Interviewer: The target is 5-carboxymethyl-2-hydroxymuconate Delta-isomerase from Acinetobacter.

Target sequence: MPHIIVEQSANLKNIDAIDLLTELNHALFASGSVAHIDEIKSRLRIDDDFVIGSGNHHQAYIHVKIHLLSGRTFEQKQKISECVMQRLKQYKFFNADQLELQLCVELIEMDREFYIKTKLNLN

Starting minibinder sequence: GEDYEPEINVYIFGDTVIIRIYYKKGDEILGPISAFYRLQEDGRLELYSIFESYDEISEELLEEALEIMEEIAEELEELLEELEN

Computed backbone of the complex, before any changes:
Amino acid sequence: MPHIIVEQSANLKNIDAIDLLTELNHALFASGSVAHIDEIKSRLRIDDDFVIGSGNHHQAYIHVKIHLLSGRTFEQKQKISECVMQRLKQYKFFNADQLELQLCVELIEMDREFYIKTKLNLN
Amino acid sequence: GEDYEPEINVYIFGDTVIIRIYYKKGDEILGPISAFYRLQEDGRLELYSIFESYDEISEELLEEALEIMEEIAEELEELLEELEN
Repeated sequence: MPHIIVEQSANLKNIDAIDLLTELNHALFASGSVAHIDEIKSRLRIDDDFVIGSGNHHQAYIHVKIHLLSGRTFEQKQKISECVMQRLKQYKFFNADQLELQLCVELIEMDREFYIKTKLNLN
Repeated sequence: GEDYEPEINVYIFGDTVIIRIYYKKGDEILGPISAFYRLQEDGRLELYSIFESYDEISEELLEEALEIMEEIAEELEELLEELEN
């Protein structure tokens, strides 16, 4: 059951978090990773305290971590990462400060034996 | 085209339409190729992104996939217009 964790540097302003996360969920789904889009849960975290290299204020990052259950081939995982990266590259970030944005995608496998998910209806 | 048969899936998530194609020949599966469309206020589906697997899909199969996606998008536009009436 995929989880997307997006970590961004705080100097990257005016991101529509829901729109970005929705587009990343769609990309992850479109890669053939899961049968149902509702299996994907995503969140955005802003790193208020960050440093890139020696403290260059003209750089920013978005780091996308994709957590997937184990069992896929290398080629399947590569396609998933590439699909998410392609969508990220095509995403329109509103940036008036001419920041150099580093886009990072990382795929992390979760052990099937140690992952449990269930649904509960809250009243 | 090259003895591969397309498997086509269409998904609608609000204003986003995803058309995904796998090409299959026996046990061999190529792709996916996925096109992302945004439903506009005037009822058109606007292509805004395509994912393709690098070096896996021949140029001929990619061209076929894009033609299939365009045809499906046009059919969806017609169906959505009919439902509005």

Designer: All structures and binding outcomes here are computed predictions, with no experimental measurement behind them.

Interviewer: What is the expected binding outcome of Phe13Trp in the binder?

Designer: Probably diminished binding. The binder's Phe13, on the first strand, rests against the target's His26, Phe29 and Ile37. Tryptophan keeps the aromatic character, but its larger ring system may not fit there. The variant has no reliably predicted position on the target, so that explanation is an inference.

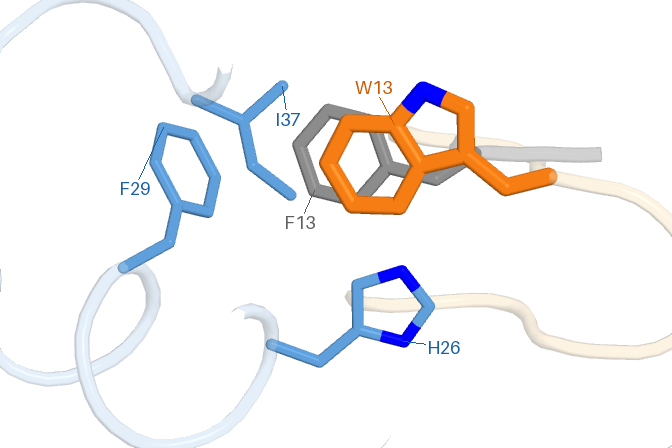
Phe13Trp, with the old side chain in gray, the new one in orange, and target residues His26, Phe29 and Ile37 in blue. Here and below, any dashes link polar atoms that lie close in one sampled model; a bond that most other predictions lack is treated as absent in the text.

Interviewer: Does Phe13Leu strengthen binding to the target?

Designer: No, predicted binding gets weaker than in the starting design, which is still the current lead. Leucine is hydrophobic but smaller and lacks a flat ring, and its contacts are uncertain. With both a larger and a smaller residue losing, this patch seems to prefer the shape of phenylalanine.

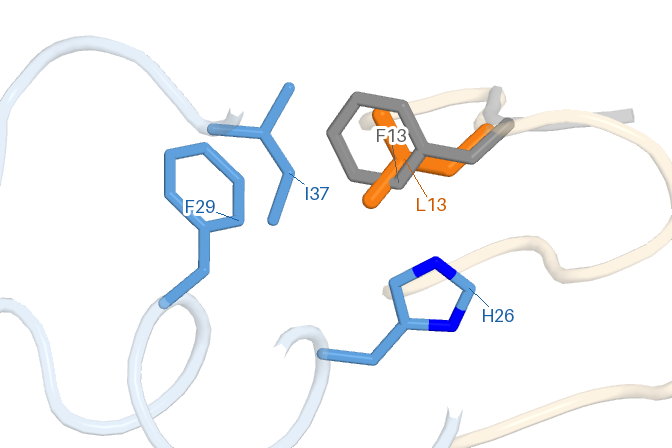
Phe13Leu beside the target's His26, Phe29 and Ile37.

Interviewer: Judge the Phe13Trp + Ile50Leu + Glu52Gln variant: does binding drop?

Designer: Yes, it is predicted to drop, and no dependable complex emerges. The binder's Ile50, on the fifth strand, and Glu52, in the following loop, only graze the target near Gln86. Their mild replacements do not rescue a design carrying Trp13, though their own effects cannot be separated out.

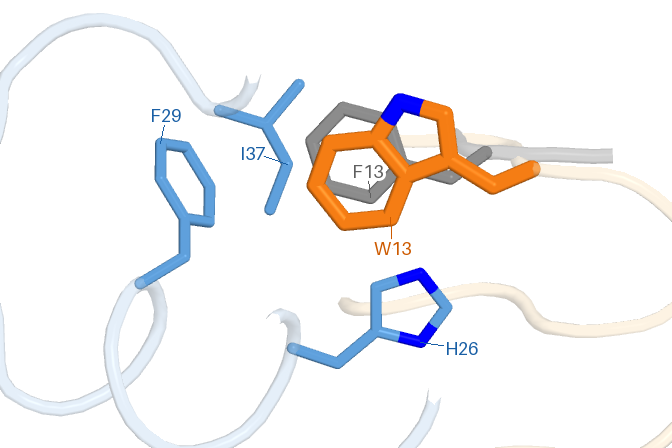
The Phe13Trp change of this variant, with target residues His26, Phe29 and Ile37.

Interviewer: Gain, loss or no change from Tyr11Met + Phe13Tyr + Phe51Thr?

Designer: A predicted loss. In the current lead, Tyr11 joins Phe13 against the target's Phe29, while the binder's Phe51 lies across the target's Lys79, Glu82, Cys83 and Gln86. The variant removes two rings and adds a hydroxyl to the third, plausibly disturbing both patches. Its placement is unresolved, and no single change can take the blame.

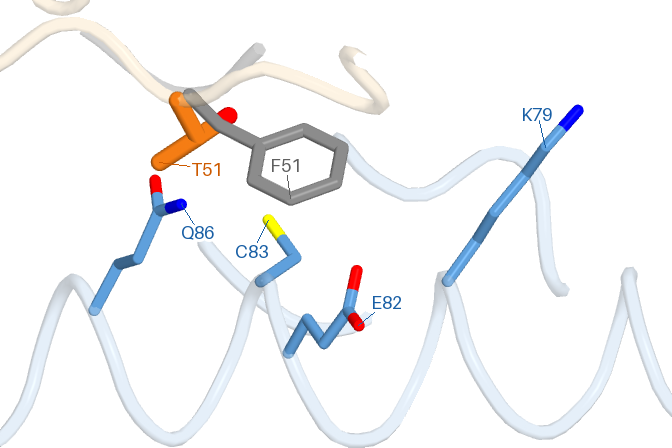
Phe51Thr, with the variant laid onto the earlier design's pose, near target residues Lys79, Glu82, Cys83 and Gln86.

Interviewer: What outcome is expected from Ile18Glu?

Designer: Binding is expected to diminish. Ile18, on the binder's second strand, nestles against the target's His26 and Ala30. The new contacts are unclear, but glutamate would put a charge beside an alanine methyl group, where it probably gives up water with little in return.

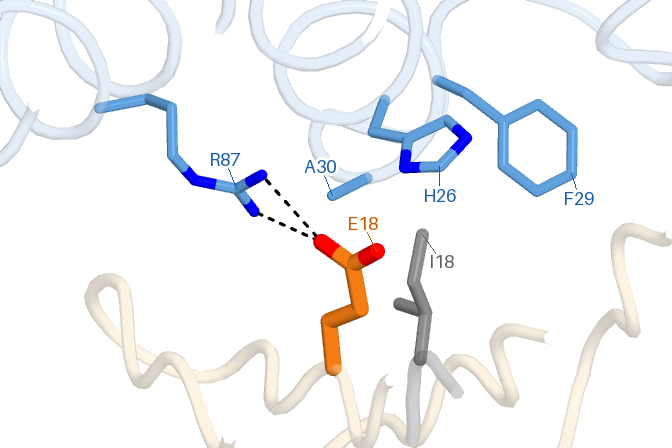
Ile18Glu among the target's His26, Phe29, Ala30 and Arg87.

Interviewer: Does Gly31Asn strengthen binding?

Designer: No, modelled binding weakens. Gly31 sits in a binder loop and hydrogen bonds through its backbone to the target's Lys79. Glycine allows backbone shapes that other residues find costly, so asparagine may distort the loop or crowd the approach. The variant's docking is too uncertain to tell which.

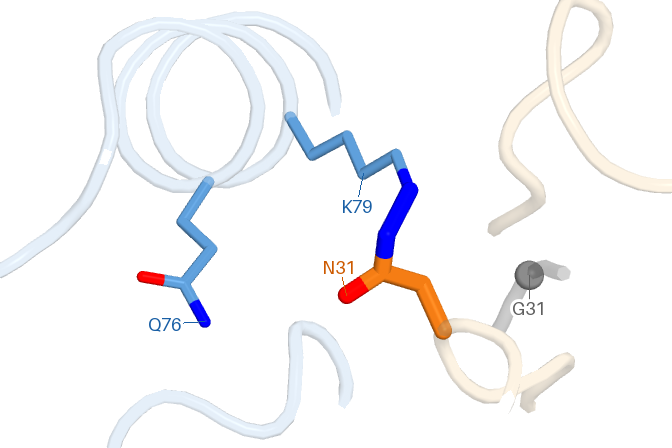
Gly31Asn near the target's Gln76 and Lys79.

Interviewer: Judge Phe13Leu + Glu52Asp + Glu56His: does binding drop?

Designer: Yes, computed binding drops, with no settled arrangement of the two proteins. Phe13Leu already loses alone, and Glu52Asp shortens a peripheral side chain. The binder's loop residue Glu56 forms a salt bridge with the target's Lys79, which histidine cannot reproduce, but whether that adds to the loss is unknown.

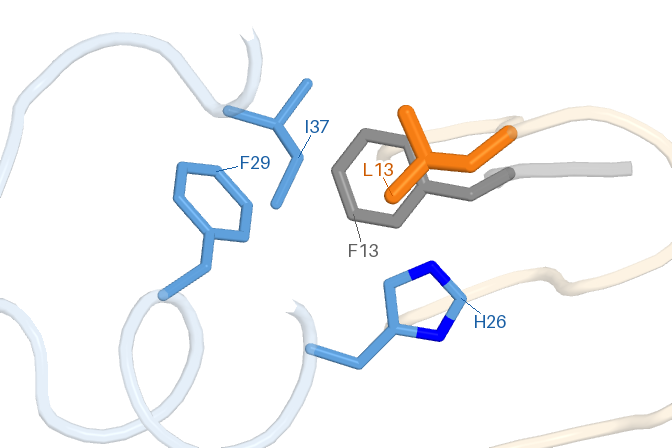
The Phe13Leu change of this variant, with target residues His26, Phe29 and Ile37.

Interviewer: Gain, loss or no change from Ser49Gln?

Designer: A loss, by prediction. Ser49, on the binder's fifth strand, hydrogen bonds to the target's Gln90. Glutamine can also make hydrogen bonds, but its longer, more flexible side chain may carry the polar group out of place. There is no trustworthy structure of the variant complex to confirm that.

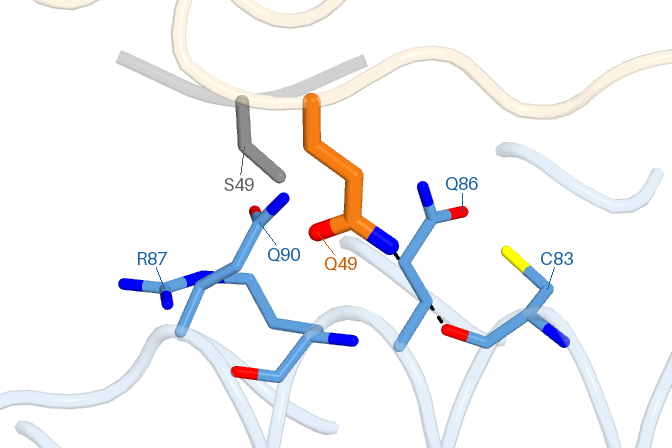
Ser49Gln beside the target's Cys83, Gln86, Arg87 and Gln90.

Interviewer: What is the expected outcome of Ser34Lys?

Designer: Weaker binding is expected. The small hydroxyl of Ser34, on the binder's fourth strand, hydrogen bonds to the backbone of the target's Ala30. That implies a close approach, where a long, charged lysine probably lacks room. Where the lysine ends up is not reliably predicted.

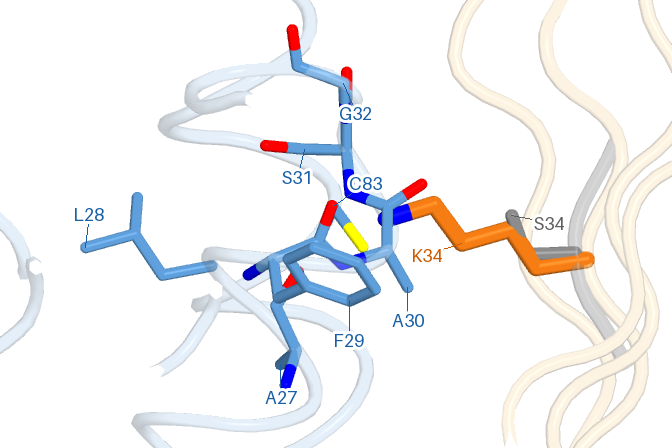
Ser34Lys, with the variant laid onto the earlier design's pose, near target residues Ala27 through Gly32 and Cys83.

Interviewer: Does Arg38Asn strengthen binding?

Designer: No, it is predicted to weaken it. Arg38, also on the binder's fourth strand, makes a salt bridge with the target's Glu23, while lying near the target's positive Arg87. Short, neutral asparagine would remove both attraction and repulsion. The variant cannot be placed with confidence, but the outcome suggests that the attraction matters more.

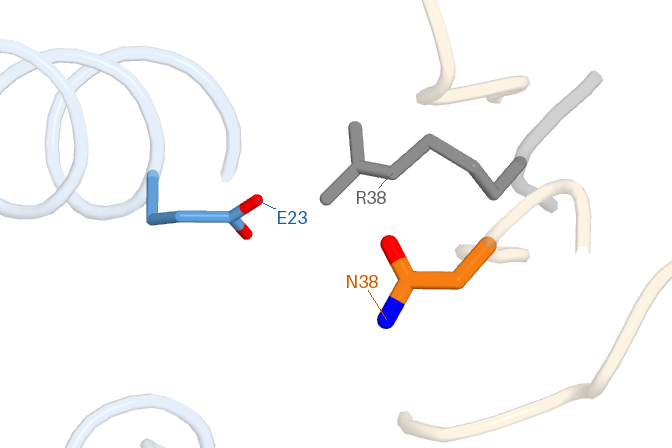
Arg38Asn with the target's Glu23.

Interviewer: Judge Tyr22Phe + Phe36Arg + Phe51Leu: does binding drop?

Designer: Yes, it drops in the prediction, leaving the binding geometry uncertain. The binder's Tyr22 only brushes the target's Ser31 and Gly32, but Phe36, on its fourth strand, covers the target's His26, Ala27 and Ala30. Arginine brings charge to that largely nonpolar surface, while Phe51Leu removes a ring from the other patch. Either could hurt, and this variant does not isolate them.

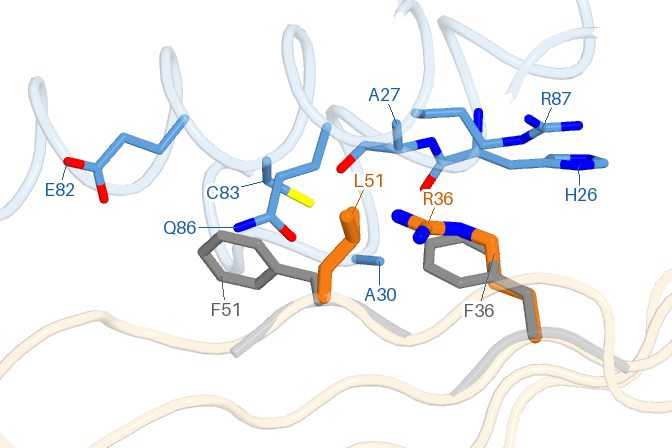
Phe36Arg and Phe51Leu, with the variant laid onto the earlier design's pose, near target residues His26, Ala27, Ala30, Glu82, Cys83, Gln86 and Arg87.

Interviewer: Gain, loss or no change from Arg38His + Glu52Asn + Glu56Ile?

Designer: A computed loss. The variant gives up the charges behind the salt bridges to the target's Glu23 and Lys79, along with the peripheral charge at binder position 52. Poorer charge pairing is a reasonable guess, although the changes come together and their new contacts are undetermined.

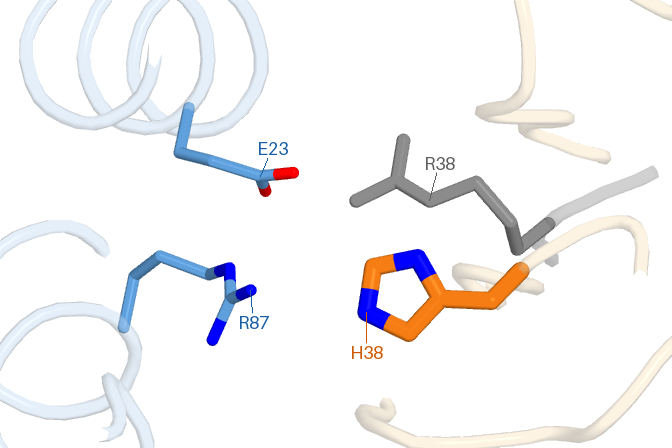
Arg38His near the target's Glu23 and Arg87.

Interviewer: What is the expected binding outcome of Ser49Phe?

Designer: Greatly improved predicted binding, and this variant becomes the current lead. In place of serine's hydrogen bond to the target's Gln90, the ring lies against the target's Gln86, Arg87 and Gln90. These residues have polar tips, but their carbon stems can support a flat hydrophobic group. Since glutamine loses at this position, the gain probably reflects the ring more than added length.

Nearby contacts shift too. The binder's Asp55 takes over from Glu56 in the salt bridge to the target's Lys79, and the binder's Ser53 also meets that lysine. The target's Arg87 loses contact with the binder's Tyr48 and is no longer close to the like charge of the binder's Arg38.

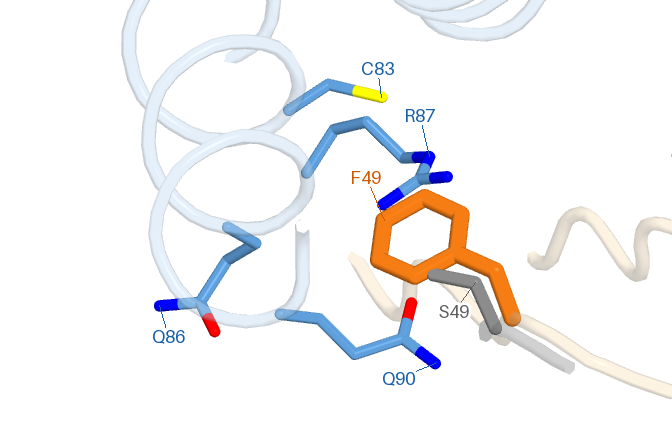
Ser49Phe beside the target's Cys83, Gln86, Arg87 and Gln90.

Interviewer: With Phe49 carried forward, does Phe36Tyr strengthen binding?

Designer: No, predicted binding gets much weaker. Tyrosine still covers the target's His26, Ala27 and Ala30, and even adds a hydrogen bond to the His26 backbone. However, the binder's Arg20 loses its hydrogen bond to the backbone of the target's Phe29. Accommodating the hydroxyl may shift the interface, though that exchange hardly explains so large a loss.

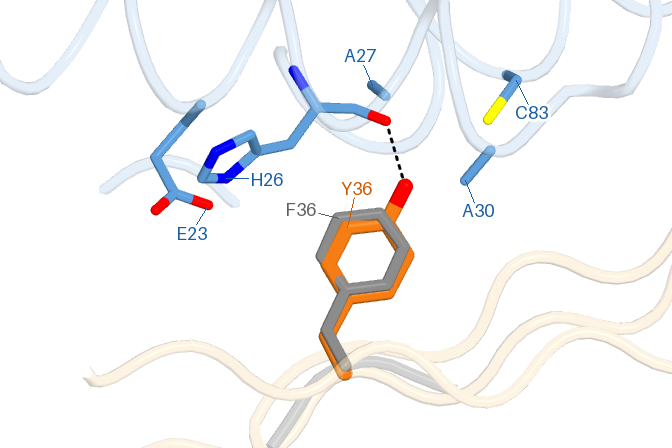
Phe36Tyr among the target's Glu23, His26, Ala27, Ala30 and Cys83.

Interviewer: Judge the Phe51Gly variant: does binding drop?

Designer: Yes, modelled binding drops sharply, and the binder finds no convincing seat on the target. In the current lead, Phe51 leans from the fifth strand onto the target's Glu82 and Cys83. Glycine removes that whole side chain and may also loosen the strand.

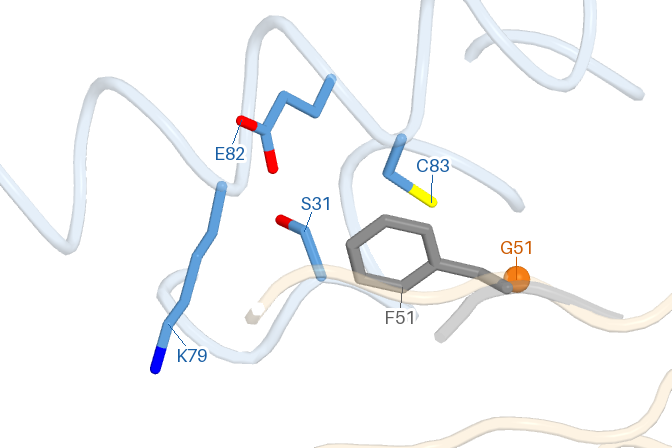
Phe51Gly, with the variant laid onto the earlier design's pose, near target residues Ser31, Lys79, Glu82 and Cys83.

Interviewer: Gain, loss or no change from Tyr11Gly + Thr16Leu + Tyr22Thr?

Designer: A large predicted loss. Tyr11Gly removes a ring from the target's Phe29, Thr16Leu adds bulk against the target's His26, and Tyr22Thr shrinks a residue at the rim. All sit in the binder's first two strands, so both the interface and the sheet could suffer. Without a credible complex, the causes remain tangled.

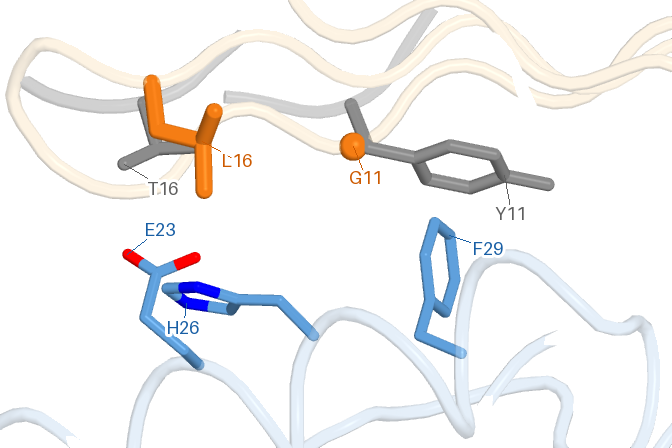
Thr16Leu and Tyr11Gly near the target's Glu23, His26 and Phe29.

Interviewer: What outcome is expected from Phe13Tyr + Tyr22Arg + Arg38Asp?

Designer: Binding is expected to be far weaker. Arg38Asp turns the partner of the target's Glu23 into a like charge, Phe13Tyr brings a hydroxyl toward the target's Phe29 and Ile37, and Tyr22Arg adds charge at the rim. The charge reversal is a plausible cause, but it is not tested alone, and the variant's contacts are unresolved.

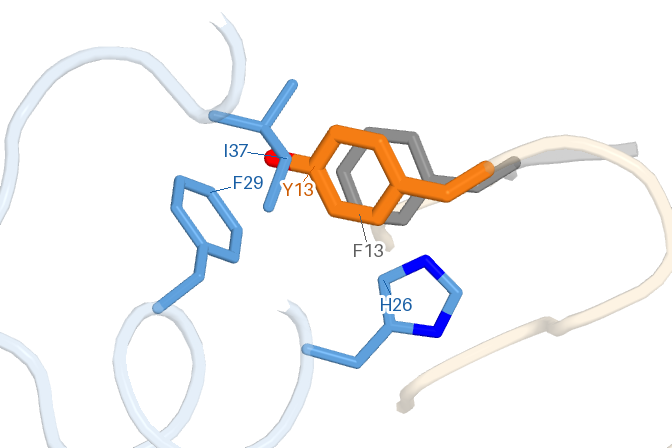
Phe13Tyr, with the variant laid onto the earlier design's pose, near target residues His26, Phe29 and Ile37.

Interviewer: Does Phe36Met + Ile50Phe + Glu52Pro strengthen binding?

Designer: Yes, it strengthens predicted binding, and all three changes join Phe49 in the current lead. The binder's Met36 keeps contact with the target's His26 but gives up Ala27 and Ala30, while its Phe50 and Pro52 only skim the target's Gln86. Elsewhere, the binder's Ile18 picks up contacts with the target's Phe29 and Ala30, and the binder's Arg20 settles against that same Phe29. The binder's Ser53 leaves the target's Lys79.

A flexible methionine might let its neighbors sit closer, and proline might steady the loop, but no single change can be credited.

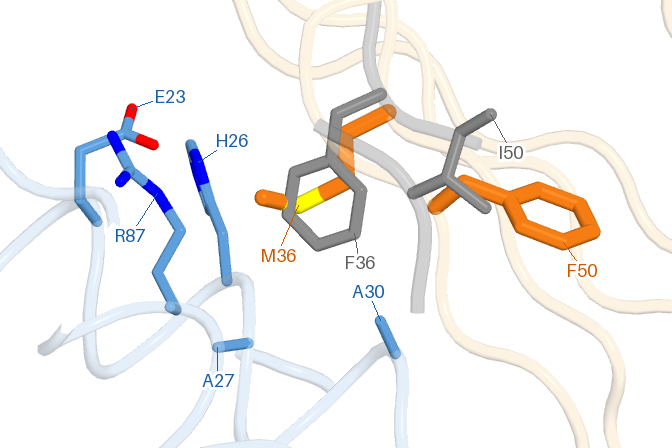
Phe36Met and Ile50Phe with the target's Glu23, His26, Ala27, Ala30 and Arg87.

Interviewer: Judge Phe51Gly on this new lead: does binding drop?

Designer: Yes, computed binding drops, so Phe51 stays. Here its ring spans the target's Lys79, Glu82, Cys83 and Gln86, whereas glycine scarcely reaches Gln86. The binder's Pro52 now meets the target's Cys83, and the target's Lys79 hydrogen bonds to the binder's backbone at Ser53 instead of Gly31. These adjustments may soften the loss compared with the earlier Phe51Gly variant, but they apparently cannot replace the ring.

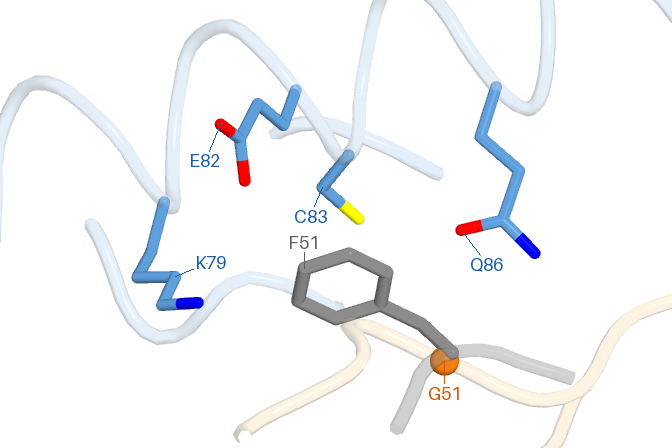
Phe51Gly beside the target's Lys79, Glu82, Cys83 and Gln86.

Interviewer: Which design is best overall?

Designer: The one carrying Phe36Met + Ser49Phe + Ile50Phe + Glu52Pro. It is predicted to bind far better than the start, with a confidently modelled interface.

Final sequence: GEDYEPEINVYIFGDTVIIRIYYKKGDEILGPISAMYRLQEDGRLELYFFFPSYDEISEELLEEALEIMEEIAEELEELLEELEN

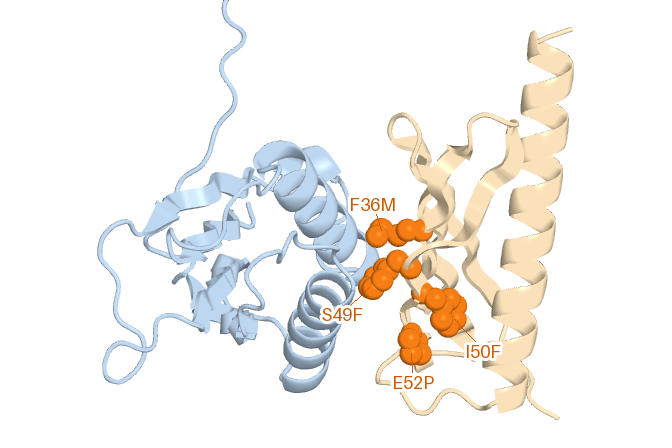
The whole final complex, with the target in pale blue, the binder in pale orange, and side chains that differ from the start as orange spheres.

Interviewer: What does this target want from a binder?

Designer: The predictions favor a sheet that lays hydrophobic side chains across two helical patches. On the patch formed by the target's His26, Phe29, Ala30 and Ile37, they favor binder residues Phe13 and Ile18, supported by Tyr11 and Thr16, and a nonpolar residue at 36, methionine in the best design. On the target helix from Lys79 to Gln90, they favor phenylalanines at binder positions 49 and 51, both backed by single changes. The binder's Phe50 and Pro52 are supported only in combination with Met36.

Around those patches, the favored binder keeps Arg20 and a small Ser34 for hydrogen bonds to the target's backbone. Its Arg38 and Tyr48 face the target's Glu23, and its Gly31 backbone and acidic Asp55 meet the target's Lys79.

On the binder, the predictions argue against resizing Phe13, putting glutamate at 18 or glutamine at 49, crowding 31 or 34, adding a hydroxyl to the ring at 36, removing the positive charge at 38, or stripping the side chain from 51.